Engineer: The binder covers a patch of strands, with adjoining helices and loops, on a SAM-dependent methyltransferase TRM5/TYW2-type domain-containing protein from a Thorarchaeota archaeon.

The target sequence is MRYREFLRFRLKDIVPDEVILPAGFHVVGYVALVRLNSELMKYASSVGEATLDYDHRLRSVAVRTGPTKGIERKPAYMVVAGSNDTTTIHTENGVHFKLDPIRVTFSGGNKGERIGMSKRVEAGECVVDMFSCVGQFALHVAKRNEVDVIAIEINPEAYRFLVENIRINELEHKVSAVLGDCRVVHPTHVANRIIMGYLHNTEQFLPHALDTLVEKGGTIHMHKATSDKSLQESITSITRTCKERGFVSDIEVRKIKNYSPGVSHLVFDICVSLK

The starting minibinder, our first working design, is QYKLIFNDDDVTLVQDTEHSIYVFFKGEYYRVKYLRIFESSKYIHLIVEIETPDGYLIAFLLKIKKKK

In silico complex, binder last:
Amino acid sequence: MRYREFLRFRLKDIVPDEVILPAGFHVVGYVALVRLNSELMKYASSVGEATLDYDHRLRSVAVRTGPTKGIERKPAYMVVAGSNDTTTIHTENGVHFKLDPIRVTFSGGNKGERIGMSKRVEAGECVVDMFSCVGQFALHVAKRNEVDVIAIEINPEAYRFLVENIRINELEHKVSAVLGDCRVVHPTHVANRIIMGYLHNTEQFLPHALDTLVEKGGTIHMHKATSDKSLQESITSITRTCKERGFVSDIEVRKIKNYSPGVSHLVFDICVSLK
Amino acid sequence: QYKLIFNDDDVTLVQDTEHSIYVFFKGEYYRVKYLRIFESSKYIHLIVEIETPDGYLIAFLLKIKKKK
């Protein structure tokens, strides 16, 4: 039975028929993350309990209470059913991630990019992950490849999970975690490849990514929430920033998913070299 | 009894006579649990891991500009 159909049956005497029910939920480990419209929020506990009945593997159900906030990428969720202890282990492609999905972000829609990114890396590279969170990109890269990874994270809570996840995956000899703002704590002239997984204000970070690359250049994978109207401006701005630092750039753009109406989650693959 | 290794506005790194390394950070000395050294043409980088009073491990990166 589909989730919405189950909810309609299970909540028929509680939620009015005209109120639109959610079509699905996102699962991280044993935690379900659900978005509710404003009319459904007053029934959040009932929806949560029905969701636990729908999928018996779940231990907790949380509903989104606001947007993800700031460079620390703190999500806004509230537990509405099951255990208040939402710490869980999520496994994908043989890589294990311990986290608390109501306190640190783990996007389900980026799985293909996390795995695909790991396939782009060559043996012997030094990779810097400027926004590592709990190691979503860094650990896939390090698990698959013979490389050195420097994983930078500003959010102390995410950083603690990152350190734990390096140990859980037995990647201590490949991955070095660093707490701090990547604009301050990045190494200089070290990396062959850089991953910039934060979607906002990328112009503040790109100069620092360029300074992190070895002097001859390398590759930057820059994630950005980009409106359809501003794509060309973004390409022009990236090209100018690279040129100001003495690089010639070759930019390829890939779409990961829709982000919001008229806005896409894009990755700019920026290959730079000296003139 | 202590040998100065690195000094910056926020962080001081010293070594005792038994070769244990300590970092002075936010008013406290911490024993360094792990130290990774790597360099580029103009910099020596240190990744320094310490244990906080709360029992957590944190690491930060120090950059030392090479002379000449």

Analyst: Every structure and binding effect we discuss is computed rather than measured.

Engineer: The binder's Ser41 hydrogen-bonds to the target's Glu215, Tyr43 rests against Thr188, and Ala59 makes backbone bonds to Tyr159 and Leu179. Could Ser41→Asp/Tyr43→His/Ala59→Leu cost the binder some grip?

Analyst: Yes, the predicted grip loosens greatly, and no reliable bound arrangement emerges. Aspartate may repel Glu215, and leucine may crowd the backbone pairing, but the edits cannot be judged separately.

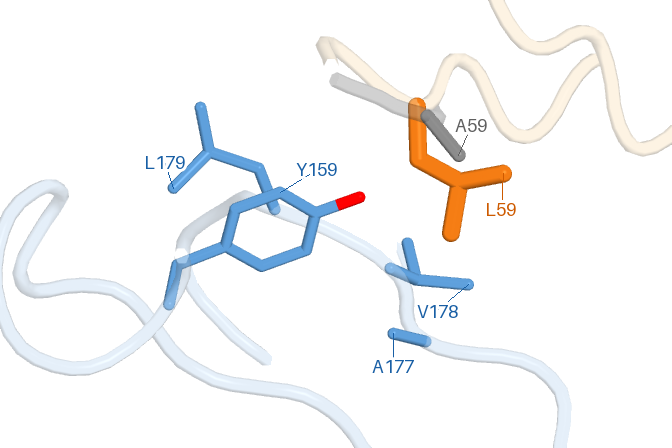
Ala59→Leu overlaid on the earlier pose near Tyr159 and Leu179, with the old side chain gray, the new one orange and target residues blue. The close-ups each come from a single predicted structure, whose polar contacts are dashed; the discussion ignores those that don't recur across predictions.

Engineer: The binder's Ser40 bonds to the target's Thr188 backbone and contacts His189, while Phe60 grazes Val178. How does Ser40→Val/Phe60→His alter recognition?

Analyst: Predicted recognition worsens sharply, leaving the binder's placement uncertain. Valine lacks serine's hydrogen-bonding hydroxyl, and histidine may disturb the strand containing position 60. Either could matter.

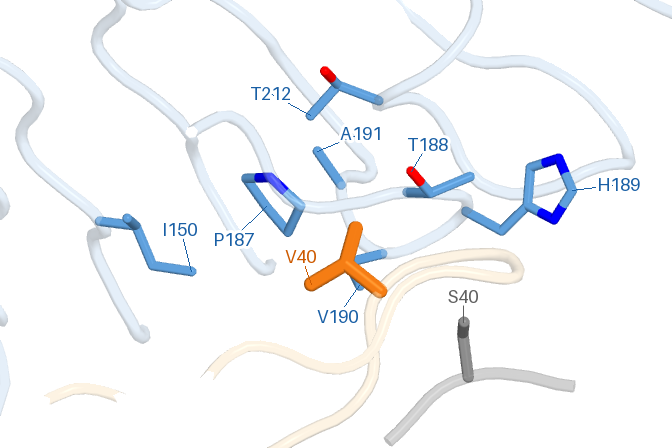
Ser40→Val overlaid on the earlier pose near Thr188 and His189.

Engineer: The binder's Arg36 forms a salt bridge with the target's Asp148 and a hydrogen bond with Ser176. Glu39 has no lasting contact. Does Arg36→Lys/Glu39→Pro make it stickier?

Analyst: Yes, it is predicted to be stickier, and this becomes the working design. Lys36 keeps both interactions, and Pro39 brushes Val190. Proline might steady the strand just before the Ser40 loop, though neither edit can claim the gain alone.

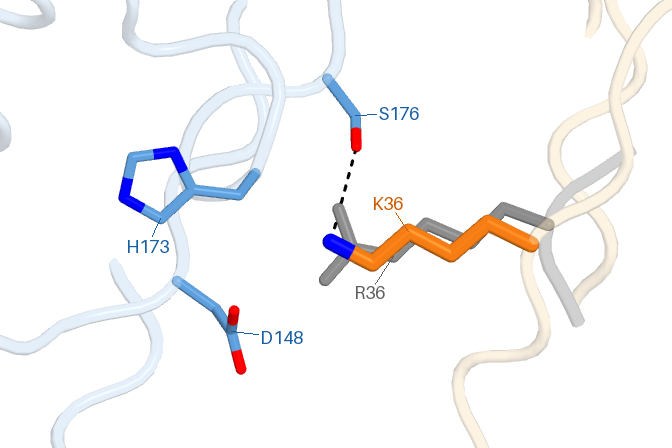
Arg36→Lys beside Asp148, His173 and Ser176.

Engineer: The binder's Ala59 bonds through its backbone to the target's Tyr159 and Leu179. Does the Ala59→Gly variant bind less or more avidly than the working design?

Analyst: More avidly in the prediction, so Gly59 is carried forward. The backbone bonds remain. The binder's Phe38 gains contact with Cys126 and Asp148, Lys36 trades Ser176 for the His173 backbone, and Ile58 leaves Tyr159. Removing the methyl group may let the binder settle into a better fit.

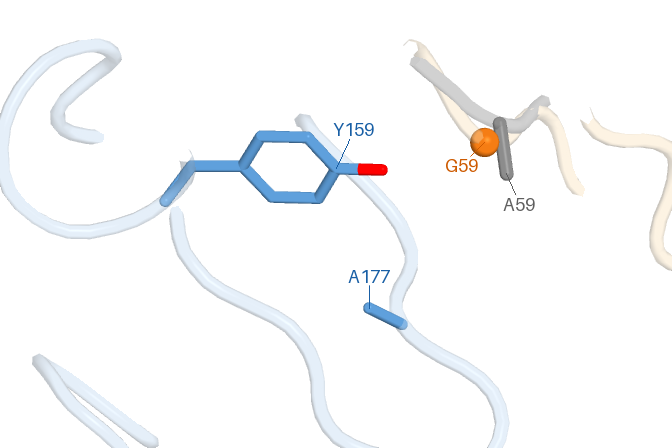
Ala59→Gly beside Tyr159 and Ala177.

Engineer: The binder's Leu61 nestles against the target's Val178 and Pro187. Could Leu61→Ala weaken the grip?

Analyst: Yes, the modelled grip loosens, so Leu61 stays. Alanine only skims Val178 and Val185, and is probably too short to fill this nonpolar patch.

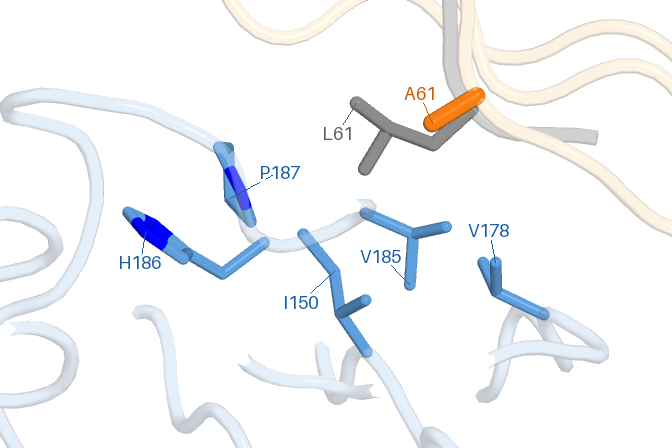
Leu61→Ala near Val178, Val185 and Pro187.

Engineer: Neither Ile5 nor Phe6, in the binder's first strand, touches the target consistently. How does Ile5→Lys/Phe6→Thr affect recognition?

Analyst: Predicted recognition is essentially unchanged, and the working design stands. Neither replacement finds a steady partner, which fits the neutral result.

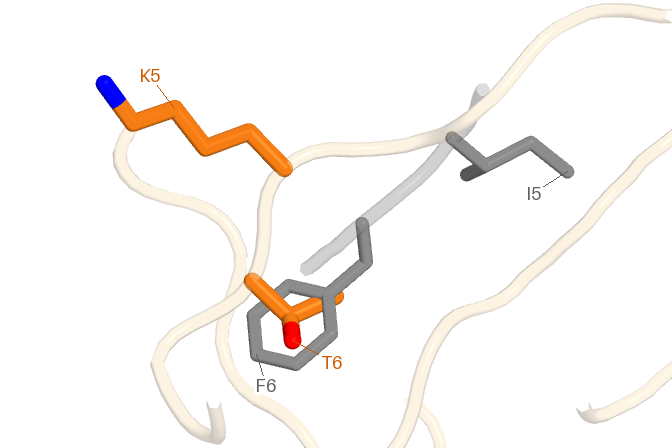
Ile5→Lys/Phe6→Thr, with the old binder overlaid on the new pose and no target residue close enough to draw.

Engineer: The binder's Tyr34 lightly touches the target's Glu172 and Ser176, while Phe6 and Leu35 make no stable contact. Does Phe6→Thr/Tyr34→His/Leu35→Ala make it stickier?

Analyst: Yes, stickier by prediction, and all three edits join the working design. None of the new residues holds onto the target, so contacts do not explain the gain.

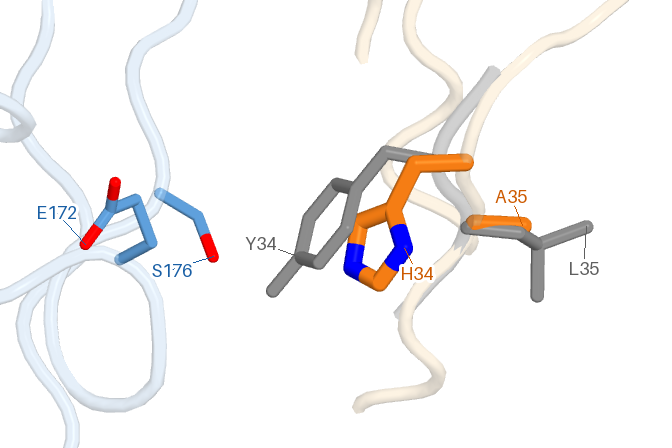
Tyr34→His and Leu35→Ala near Glu172 and Ser176.

Engineer: The binder's Lys36 engages the target's Asp148 and His173, Ile58 leans on Leu179, and Gly59 bonds to Tyr159 and Leu179. Does Lys36→Asn/Ile58→Met/Gly59→Tyr bind less or more avidly?

Analyst: Far less avidly, the prediction says, with no trustworthy pose. Asparagine cannot make the salt bridge, and tyrosine adds bulk where the backbones meet. Both are plausible causes, and methionine may contribute too.

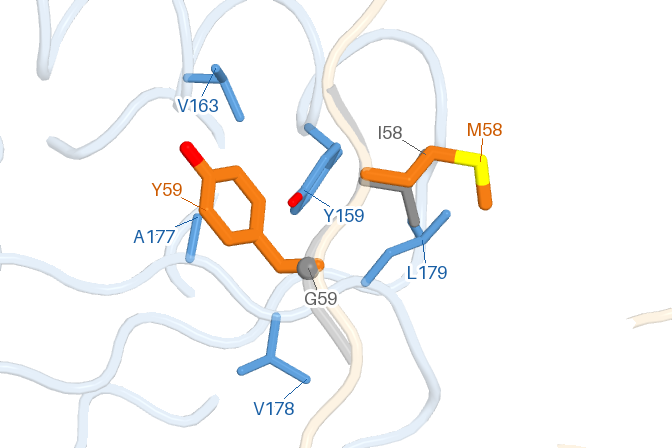
Gly59→Tyr and Ile58→Met overlaid on the earlier pose near Tyr159, Val163 and Leu179.

Engineer: The binder's Ile5 still has no steady target contact. Could Ile5→Lys alone cost some grip?

Analyst: Yes, the computed grip loosens, and we keep Ile5. Lys5 bonds to the target's backbone at Val184 and His186, and the binder's Asn7 reaches Asp181, but Leu61 loses Val178. The new polar contacts may come at the expense of nonpolar packing. Since Lys5 with Thr6 is neutral in the earlier design, the effect seems to depend on context.

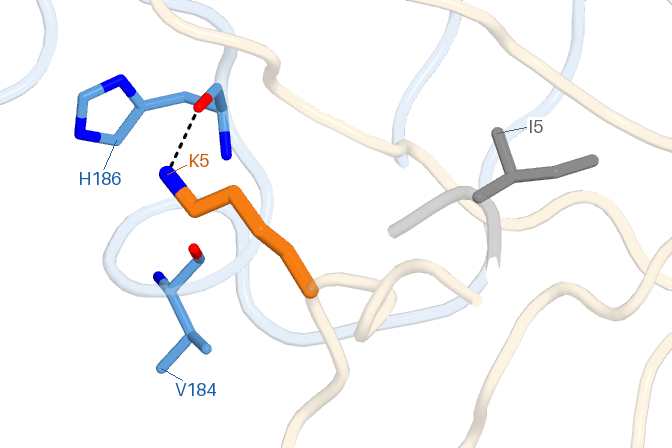
Ile5→Lys near Val184 and His186, with the old binder overlaid on the new pose.

Engineer: In the present working design, Leu61 still lies against the target's Val178 and Pro187. How does Leu61→Ala alter recognition here?

Analyst: Recognition is again predicted to worsen. Ala61 contacts Val178 and Val185 but misses Pro187, and the binder's Tyr43 and Lys63 both lose Thr188. Leucine's bulk may help position those neighbours, so it stays.

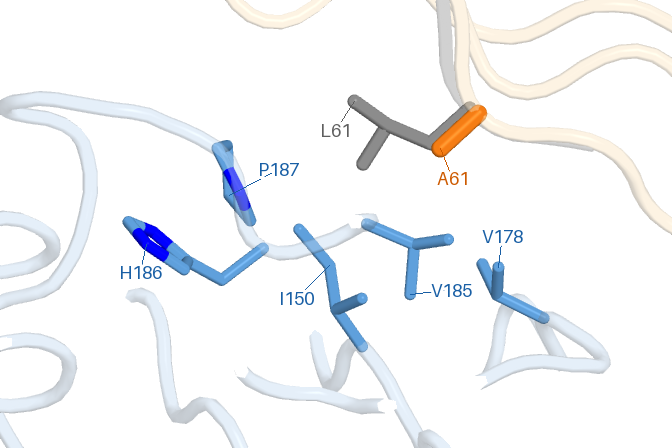
Leu61→Ala beside Val178, Val185 and Pro187.

Engineer: The binder's Ser40 contacts the target's Thr188 and His189, Ile47 sits against Ile150, Ser176 and Val178, and Ile5 has no regular partner. Does Ile5→Lys/Ser40→Ala/Ile47→Val make it stickier?

Analyst: No, it is modelled as less sticky and is set aside. Ala40 keeps His189 but loses the Thr188 bond, and Val47 loses Ile150. Lys5 meets Val185, while the binder's Asn7 gains Asp181 and Phe38 gains Ser176. Lys5 is already unfavorable alone, so the other losses need not be responsible.

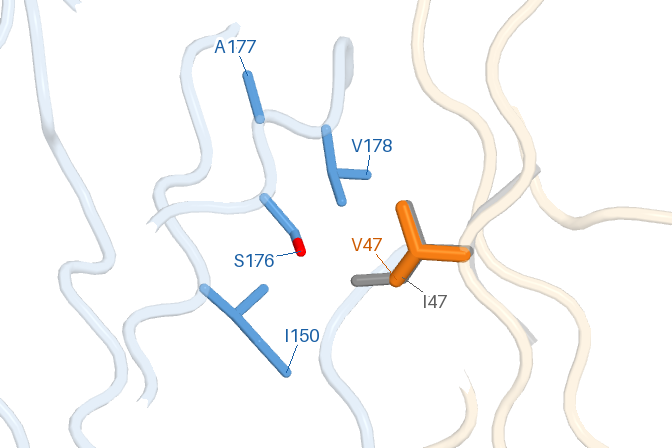
Ile47→Val near Ile150, Ser176 and Val178.

Engineer: The binder's Phe25 makes no persistent contact, and Ser41 hydrogen-bonds to the target's Glu215. Does Phe25→Tyr/Ser41→Lys bind less or more avidly?

Analyst: About equally avidly in the model, so nothing is adopted. Tyr25 grazes Leu179, and Lys41 forms a salt bridge with Glu215. A charge pair between loops may gain little over a hydrogen bond, because water competes for both partners.

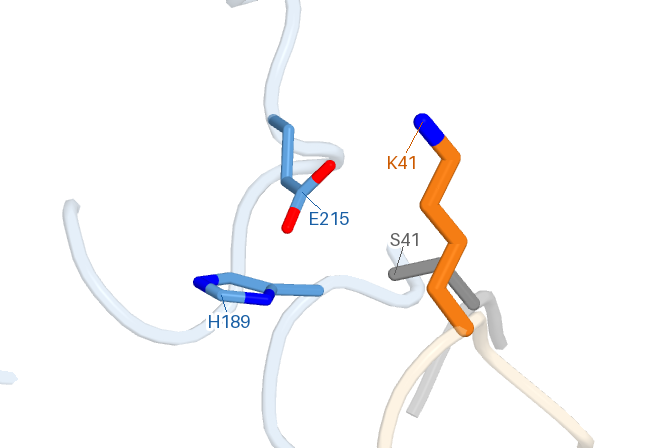
Ser41→Lys near His189 and Glu215.

Engineer: The binder's Leu57 touches the target's Val163, Ile58 touches Leu179, and Leu61 touches Val178 and Pro187. Could Leu57→Val/Ile58→Phe/Leu61→Ala cost some grip?

Analyst: Yes, the predicted grip loosens, and the working design stands. Val57 and Phe58 keep the same partners. Ala61 swaps Pro187 for Val185, and the binder's Tyr43 and Lys63 release Thr188. That mirrors Leu61→Ala alone, making it the likely cause.

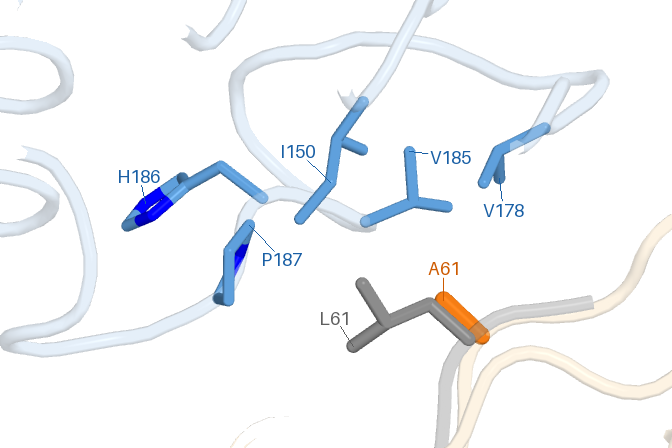
Leu61→Ala near Ile150, Val178 and Pro187.

Engineer: The binder's Ile47 contacts the target's Ile150, Ser176 and Val178. How does Ile47→Val by itself alter recognition?

Analyst: Computed recognition is about the same, and Ile47 remains. Valine loses Ile150, but the binder's Leu61 picks it up, perhaps compensating. This points toward Lys5, and possibly Ala40, as the trouble in the earlier combination.

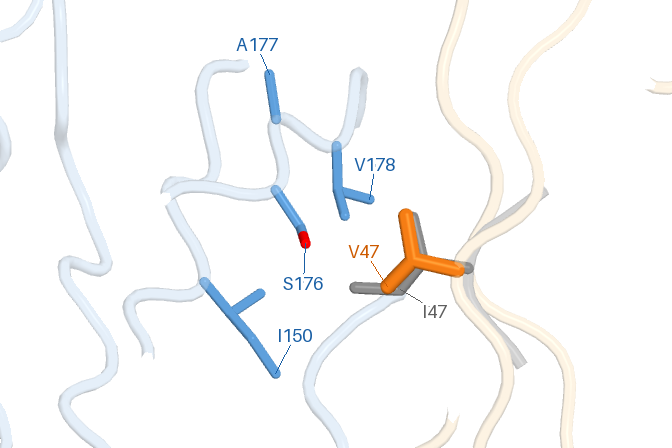
Ile47→Val beside Ile150, Ser176 and Val178.

Engineer: The binder's Phe38 covers the target's Cys126, Asp148, Ile150 and Val190, and Gly59 bonds to Tyr159 and Leu179. Does Phe38→Ile/Gly59→Tyr make it stickier?

Analyst: No, it is predicted to be less sticky and is not kept. Ile38 retains only Ile150 and Val190. Tyr59 preserves the backbone bonds and adds Val163, so tyrosine can fit. However, the binder's Lys36 exchanges Asp148 and His173 for Ser176, and His45 loses Val190, while Ser41 and Lys42 gain His189. Either edit might shift the binder enough to break the salt bridge.

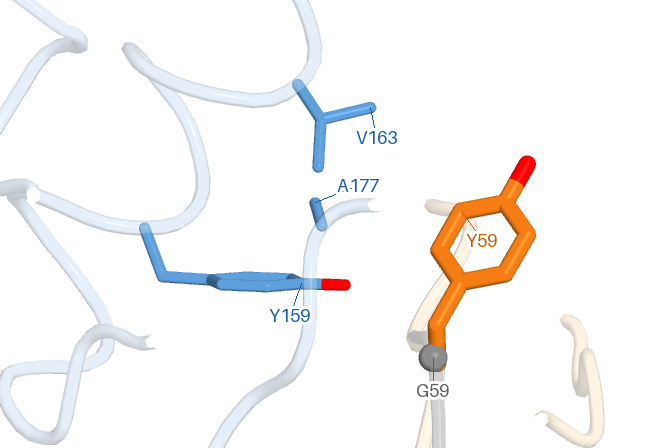
Gly59→Tyr near Tyr159, Val163 and Ala177.

Engineer: Which design is best overall?

Analyst: The one carrying Phe6→Thr/Tyr34→His/Leu35→Ala/Arg36→Lys/Glu39→Pro/Ala59→Gly. It is predicted to bind far better than the start, with a confidently modelled interface.

Its sequence is QYKLITNDDDVTLVQDTEHSIYVFFKGEYYRVKHAKIFPSSKYIHLIVEIETPDGYLIGFLLKIKKKK

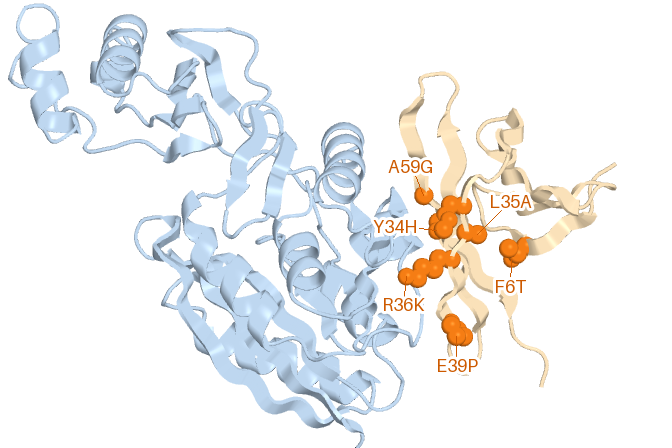
The final complex, with the target pale blue, the binder pale orange and side chains that differ from the start as orange spheres.

Engineer: What does this target want from a binder?

Analyst: The predictions favor a strand that pairs with the target's Leu179 backbone, with glycine preferred to alanine at binder position 59. They favor nonpolar side chains around it: Leu61 against Val178 and Pro187, Phe38 over Ile150 and Val190, and isoleucine or valine at 47. The binder's Tyr56, Leu57 and Ile58 extend this surface across Arg160, Val163 and Leu179.

At the edges, the favored designs keep a positive charge at binder position 36 for Asp148, and a hydrogen-bond donor at 41 for Glu215. The binder's Ser40, Tyr43, His45 and Lys63 gather around the target's Thr188.

The clearest things to avoid are alanine at 61 and, in the best design, lysine at 5. Bulk at 59, or losing the Lys36 charge, Phe38 ring or Ser40 hydroxyl, also accompanies weaker predicted binding, though only in combination with other edits.